Designing a nanobody against an EF-Tu-like domain

The target is a translation elongation factor EFTu-like domain-containing protein from Virgisporangium, possibly just one domain of it.

Target sequence: MRGDHAAIVVGVGLFKRRSQELFSIPEPAAPQSAGFRLVVSDVFVIAQRGTVVTGTVEAGVLAMGARVTIERAGRPPLTAEVAAIEMVRRTVRSAAAGDSIGLLFKGLARGEVTAGDVVRT

Starting nanobody, numbered sequentially along the chain: QVQLQESGGGLVQAGGSLRLSCAASGSISNKYSVGWYRQAPGKLRELVAAIPGRDITLYADSVKGRFTISRDNAKNTVYLQMNSLKAEDTAVYYCNARRYSRGELLEYWGQGTQVTVSS

Here is the predicted structure of the unmutated complex.
Amino acid sequence: MRGDHAAIVVGVGLFKRRSQELFSIPEPAAPQSAGFRLVVSDVFVIAQRGTVVTGTVEAGVLAMGARVTIERAGRPPLTAEVAAIEMVRRTVRSAAAGDSIGLLFKGLARGEVTAGDVVRT
Amino acid sequence: QVQLQESGGGLVQAGGSLRLSCAASGSISNKYSVGWYRQAPGKLRELVAAIPGRDITLYADSVKGRFTISRDNAKNTVYLQMNSLKAEDTAVYYCNARRYSRGELLEYWGQGTQVTVSS
Repeated sequence: MRGDHAAIVVGVGLFKRRSQELFSIPEPAAPQSAGFRLVVSDVFVIAQRGTVVTGTVEAGVLAMGARVTIERAGRPPLTAEVAAIEMVRRTVRSAAAGDSIGLLFKGLARGEVTAGDVVRT
Repeated sequence: QVQLQESGGGLVQAGGSLRLSCAASGSISNKYSVGWYRQAPGKLRELVAAIPGRDITLYADSVKGRFTISRDNAKNTVYLQMNSLKAEDTAVYYCNARRYSRGELLEYWGQGTQVTVSS
């Protein structure tokens, strides 16, 4: 911690980041009146990162870390965990109806999800 | 139905910049996901950057911070600004546009433009 300041405390974003992280962990307490629903518009595989599924949220609220069901025409549904939620140039902790988002999944193989599939809770 | 033509490729020194353009023969509105992919010899084609729909941008980790994708819907053109180029960016770069509508996936590819980064 030699980000010495002239005084006692450093600097910096480090301790604030730790505090923020403890207090800003999201809770999946959002109302579940309609449940989450998103029709997949496109799917992108990003090397070494995972699969991003995009669409506009039709109903409900989804938090990072939630497990979802992906309905697939002609194939059994999948269950997967949302590793991140992407919006315009930023990662968010939750998404709600009307949002255009990308959902990152780390465990989906190429071809397991296609446009038209439905992500729901 | 839509034809995509890439331009702006060429030979460039490491550390340099190039801007790729992808002109579309028809409207590629915000209902299209647009993107750039690349393929180096002996490797699989990989995503470089995409604009799914309207507002989201996605980048491969290997190019994040160096490349910027954009589109100009009035000109039906998609751009890739490539800065701080490295030898590993050498590849054929392909433009892609995709749209899911009424149960149908429409997908279009350009023929590619070569980018070569020399040391």

All structures and binding effects here are model predictions, not experimental findings.

The first design, P52Y/S101V/L105D, was predicted to bind more tightly than the starting nanobody and became the current lead. In CDR2, the binder's P52 had rested against the target's F44 and T54, and the larger tyrosine kept both while reaching G102. The pose shifted, bringing the binder's S33, I56 and L58 against the target's F44, V88 and I46, respectively. In CDR3, V101 made no lasting contact and D105 only grazed the target's A115. Tyrosine seemed the likeliest contributor, although the three substitutions were not separated.

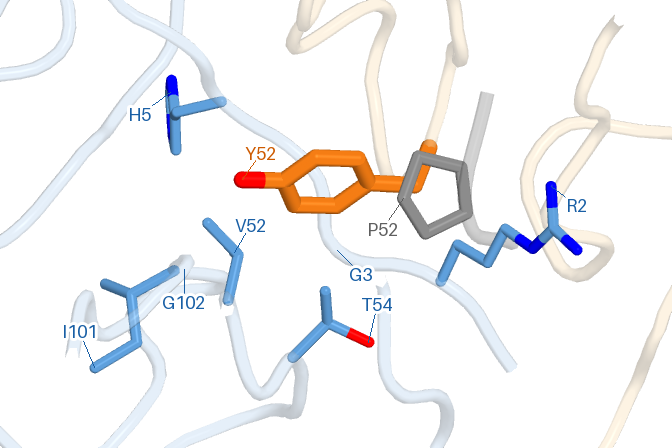
P52Y, with the old side chain in gray, the new one in orange and target residues, including V52, T54 and G102, in blue. These views use one predicted model apiece and draw its polar contacts as dashes; only those that persist from model to model count as bonds in the text.

With R54G in CDR2, the modelled interface improved, and this became the current lead. The arginine had only brushed the target's V88, and glycine made no steady contact. The pose shifted again, so losing a long side chain or gaining backbone flexibility may have helped the loop settle.

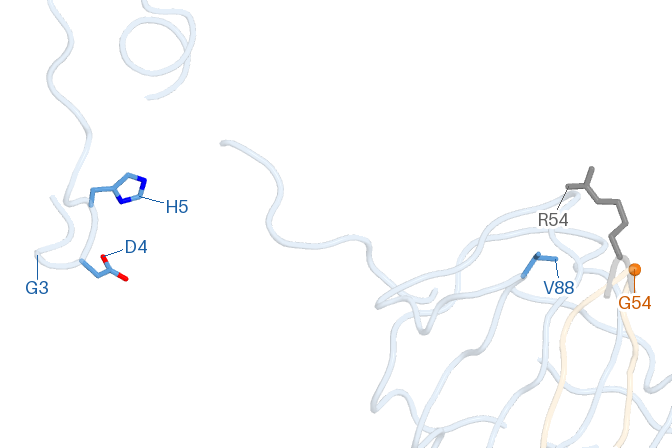
R54G, shown with target residues D4, H5 and V88.

A50V/Y100K/D105M scored far below the current lead. In CDR3, the binder's Y100 had covered the target's V39, S41, A115 and G116, whereas lysine only skimmed the last two. V50 in CDR2 still met the target's F44, and M105 made only glancing contacts. The binder's S33 also lost its hydrogen bond to the target's D42. Trading a broad ring for a flexible, charged chain probably hurt, but the blame could not be assigned to one substitution.

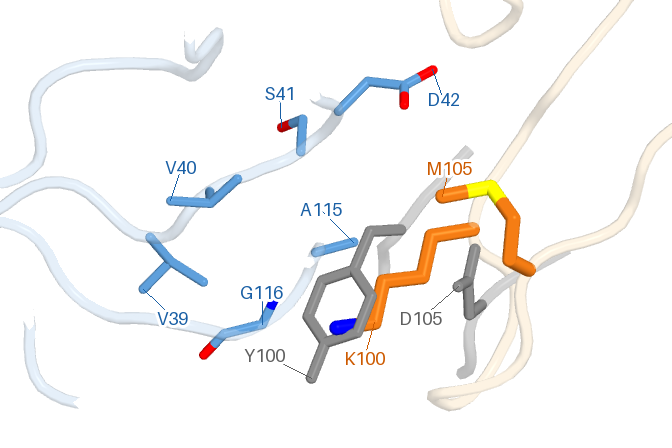
Y100K and D105M, with target residues V39, S41, D42, A115 and G116.

Computed binding went down sharply with Y52L. Leucine touched the target's F44 and V52 but gave up T54 and G102. As the pose shifted, the binder's S33 came away from the target's D42, and L58 from I46. Hydrophobic character alone was apparently not enough without tyrosine's reach and flat shape.

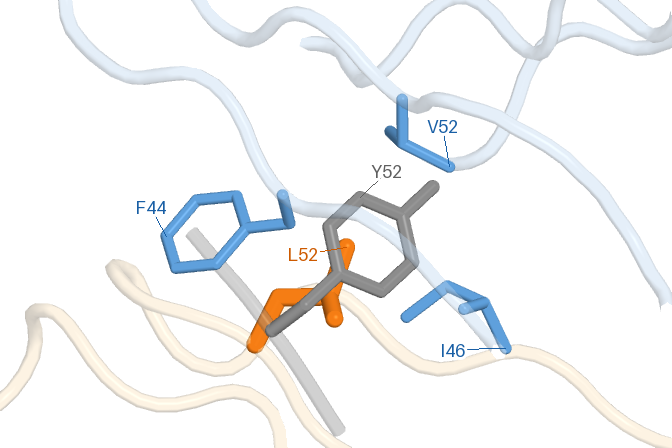
Y52L near target residues F44, I46 and V52, with the old binder laid onto the new pose.

Y100I/D105S was predicted to destabilize the complex severely. Isoleucine held on to the target's S41 and A115 but no longer reached V39 or G116, while serine grazed A115 as aspartate had. The visible loss was at binder position 100, suggesting that a compact, branched side chain covered this patch less well than a ring.

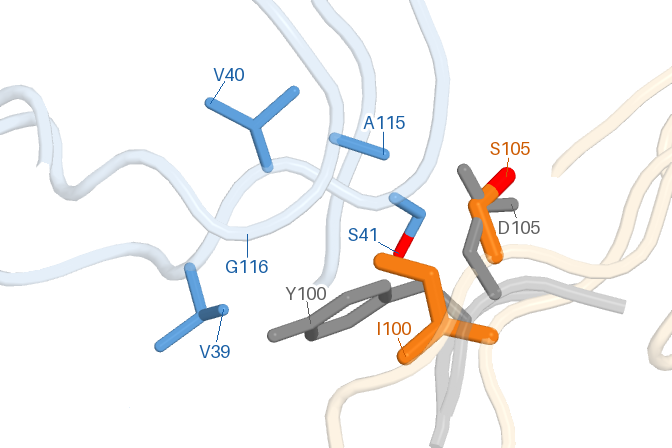
Y100I and D105S, with target residues V39, S41, A115 and G116.

The modelled interface deteriorated greatly with Y52H. Histidine formed a hydrogen bond to the target's T54 but lost F44 and G102. In the shifted pose, the binder's I56 also left the target's E86, M87 and V88. The new polar bond apparently could not repay so much lost packing.

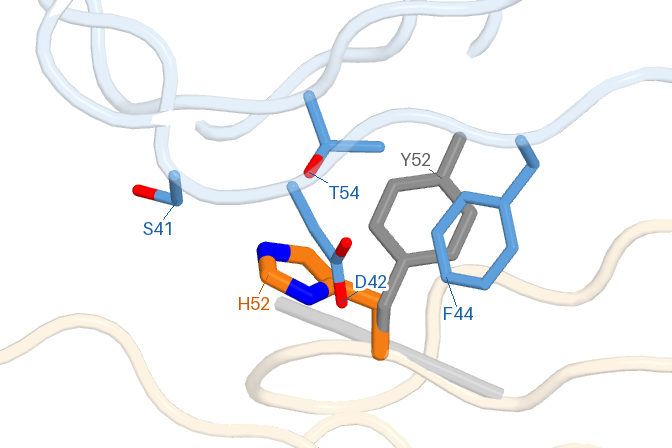
Y52H near target residues D42, F44 and T54, with the old binder laid onto the new pose.

D105L, which restored the starting residue, was predicted to bind much more weakly. Aspartate's light touch on the target's A115 disappeared, and the binder's Y100 lost V39 and S41, while R98 in CDR3 stopped packing against the target's D42. New hydrogen bonds to the target backbone did not compensate. Position 105 may therefore have mattered mainly through how it arranged its CDR3 neighbors.

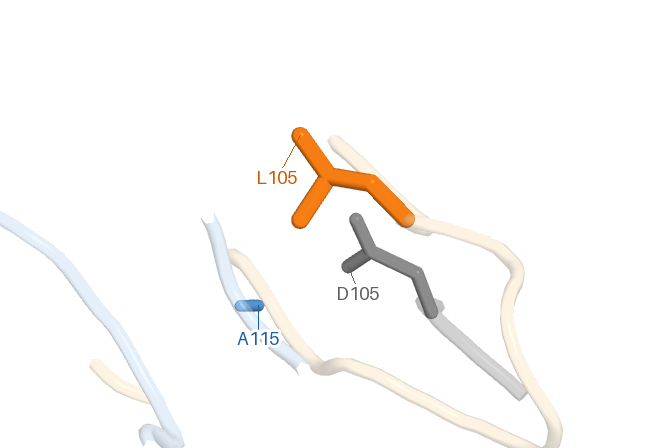
D105L beside the target's A115.

I56R scored far below the current lead. In CDR2, the isoleucine had nestled against the target's E86, M87, V88 and I101, but with arginine no reliable binding pose emerged. Despite the nearby glutamate, this largely hydrophobic patch seemed a poor home for a long, charged side chain.

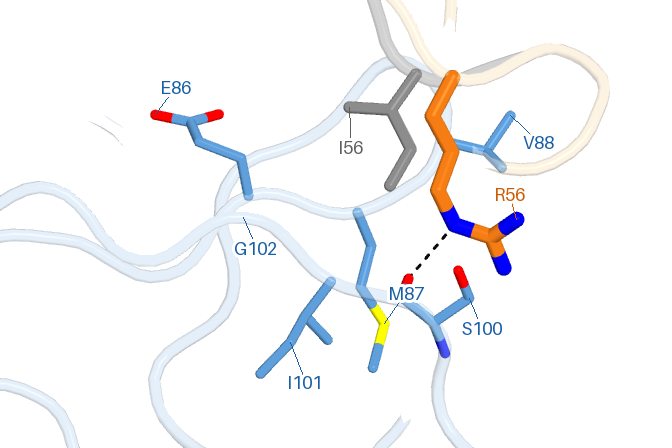
I56R, with target residues E86, M87, V88 and I101.

For A50V/Y52F/D55I, all in CDR2, computed binding went down. The nanobody adopted a different pose, in which V50 met the target's I46 instead of F44. Phenylalanine kept tyrosine's partners and added the target's I46 and V52, and I55 packed against V88, which aspartate had only brushed. The extra hydrophobic contacts brought no benefit, and the cause of the decline was unclear.

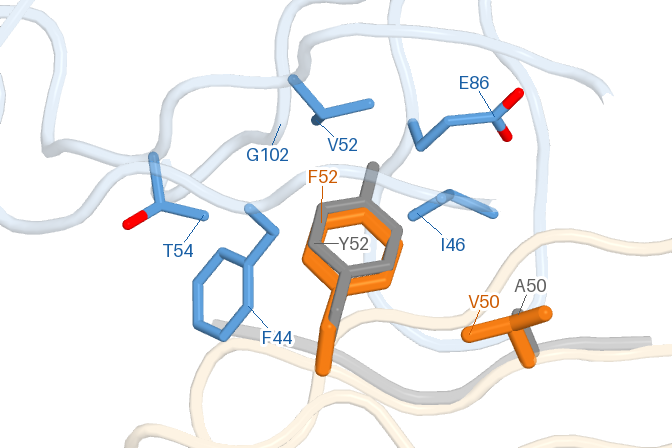
Y52F and A50V near target residues F44, I46, V52 and T54, with the old binder laid onto the new pose.

D55G/E104P was predicted to weaken binding considerably. Glycine brushed the target's V88 just as aspartate had, and CDR3 position 104 had no steady contact either way. The contacts did not explain the result, though both glycine and proline can change the shapes a loop prefers.

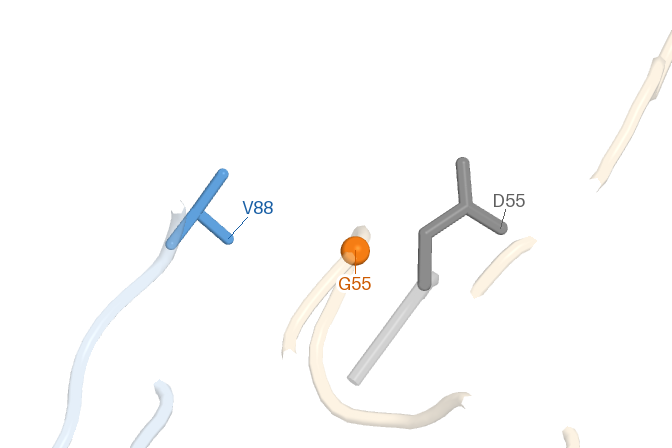
D55G beside the target's V88.

E104S/D105T was predicted to stabilize the complex and was carried forward as the current lead. Serine stayed clear of the target, and threonine grazed A115 much as aspartate had. The binder's R98, which formed a salt bridge with the target's D42, gained a hydrogen bond to the backbone of V43, while Y100 let go of V39. Replacing two acidic residues with small polar ones may have suited CDR3, but the new bond was no full explanation, since it had also appeared with Y52H and D105L.

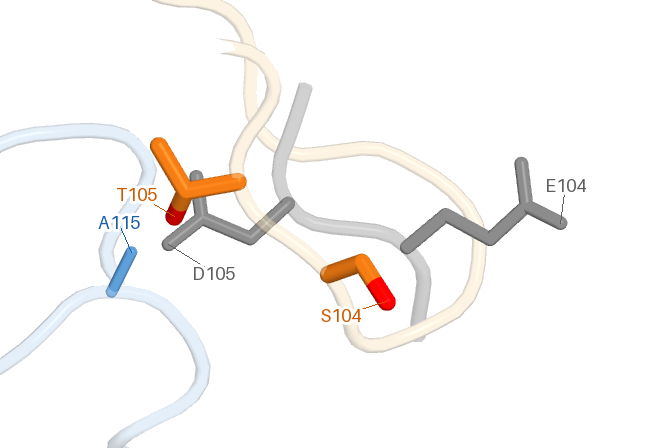
D105T and E104S, shown with the target's A115.

With I56W, the modelled interface deteriorated badly. Tryptophan gave up the target's E86, kept M87, V88 and I101, and spread onto V52, T54 and G102. Meanwhile, the binder's Y52 lost F44 and G102, and S33 also lost F44. The bulky ring appeared to gain its contacts by crowding out the tyrosine.

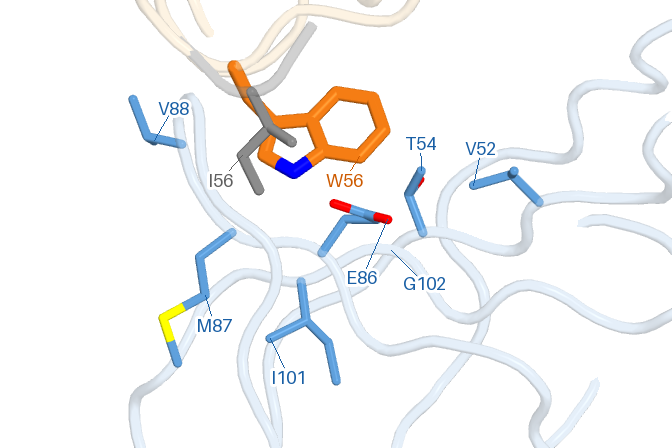
I56W, with target residues V52, T54, M87, V88, I101 and G102.

S33A/D55F scored below the current lead. In CDR1, alanine still packed against the target's D42 and F44 but lacked the hydroxyl that had hydrogen-bonded to D42. Phenylalanine only brushed the target's V88, like the aspartate before it. The missing bond was a plausible cause, though S33A was not tested alone.

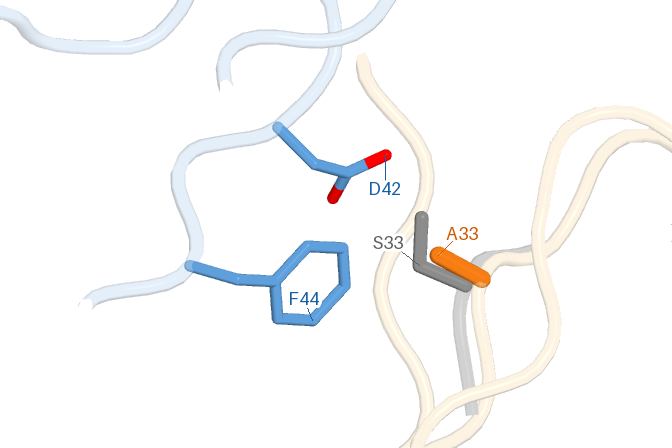
S33A, with target residues D42 and F44.

Computed binding fell steeply for S33T/Y52L/G54R. No dependable pose was found, so the new side chains had no contacts to interpret. The design repeated the unfavorable Y52L and undid the favorable R54G, leaving the effect of threonine at binder position 33 unknown.

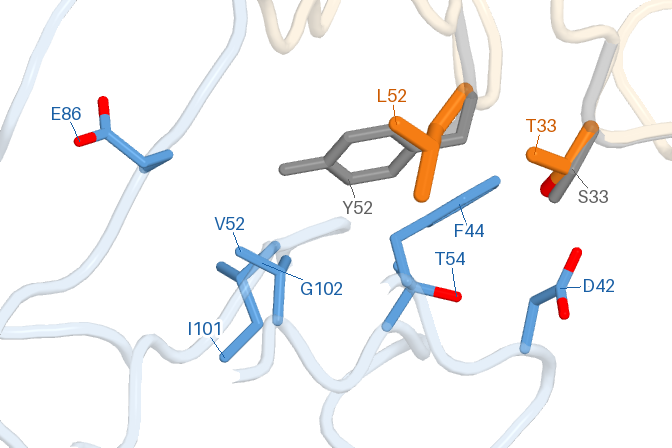
Y52L and S33T near target residues D42, F44 and T54, with the variant laid onto the earlier design's pose.

Y52F/I56E/Y100S was predicted to bind far more weakly, and the nanobody could not be placed with confidence. Glutamate put a negative charge where isoleucine had met hydrophobic residues and the target's acidic E86. Serine removed the ring that had covered the target's S41, A115 and G116. Either change could have outweighed the loss of a hydroxyl in Y52F.

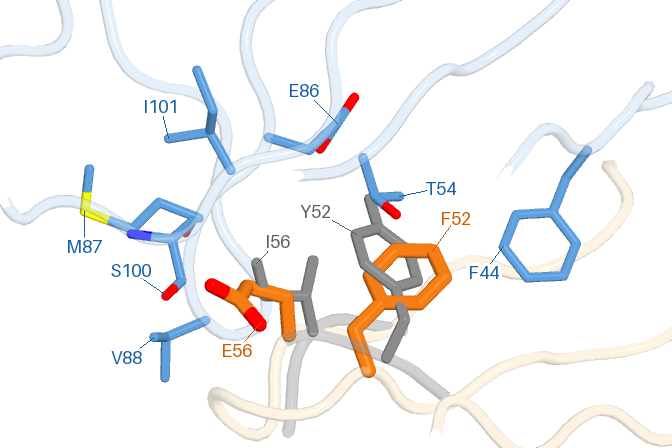
I56E and Y52F, with target residues F44, T54, E86, M87 and V88.

G53R/R98F/Y100S also scored far lower and yielded no trustworthy pose. Phenylalanine could not reproduce R98's salt bridge to the target's D42 or its hydrogen bond to the V43 backbone, and Y100's ring was again missing. In CDR2, arginine added bulk where glycine had skimmed the target's V88 and S100. Any of these could have contributed.

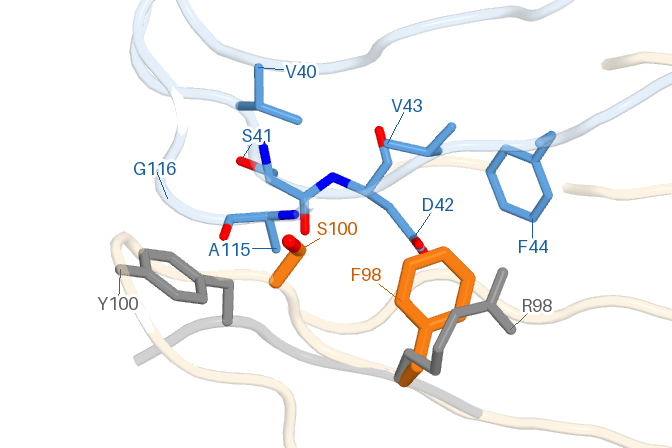
Y100S and R98F near target residues S41, D42, V43 and A115, with the variant laid onto the earlier design's pose.

I56F was predicted to destabilize the complex strongly. Phenylalanine kept the target's M87 and V88 and added S100, but lost E86 and I101, while the binder's Y52 lost G102. As with tryptophan, an aromatic ring seemed to fit worse than isoleucine and to disturb the neighboring tyrosine.

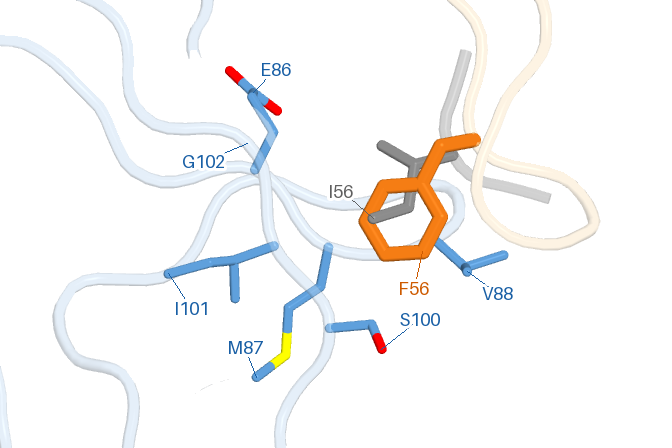
I56F, with target residues E86, M87, V88, S100 and I101.

With L58G in CDR2, computed binding dropped a long way. Leucine had lain across the target's F44, I46 and V52, and without it no convincing pose remained. Glycine presumably left that hydrophobic surface uncovered and may also have loosened the binder's backbone.

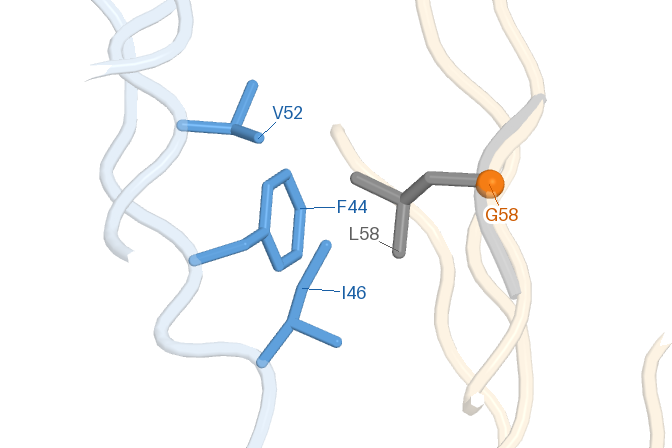
L58G near target residues F44, I46 and V52, with the variant laid onto the earlier design's pose.

The best design overall was the one produced by E104S/D105T. Relative to the start it carried P52Y/R54G/S101V/E104S/L105T, and it was predicted to bind much more tightly, with a confidently modelled interface.

Final nanobody: QVQLQESGGGLVQAGGSLRLSCAASGSISNKYSVGWYRQAPGKLRELVAAIYGGDITLYADSVKGRFTISRDNAKNTVYLQMNSLKAEDTAVYYCNARRYVRGSTLEYWGQGTQVTVSS

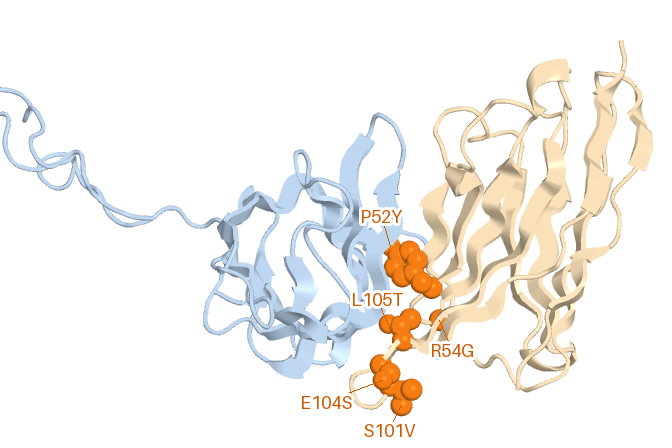
The final complex, with the target in pale blue, the binder in pale orange and side chains that differ from the start as orange spheres.

The predictions favor a binder that surrounds the target's F44, here with S33, A50, Y52, L58 and the framework residue L47. They favor tyrosine at binder position 52 to span F44, T54 and G102, leucine at 58 to cover the hydrophobic strand surface, and a medium-sized, branched isoleucine at 56 against M87, V88 and I101. The target's D42 is met by a hydroxyl from S33 and a positive charge from R98, while Y100 covers S41, A115 and G116, although these three binder residues were only changed in combinations. At the edge, the binder's framework D61 forms a salt bridge with the target's R49, and K64 places a like charge nearby, but neither was varied.

Around this core, the predictions favor glycine over arginine at binder position 54 and the small polar pair S104/T105. They argue against charged or aromatic residues at 56, leucine or histidine at 52, removing the side chain at 58, leucine at 105 and, less directly, losing the ring at 100. Added contacts are not expected to help when they displace the packing already in place.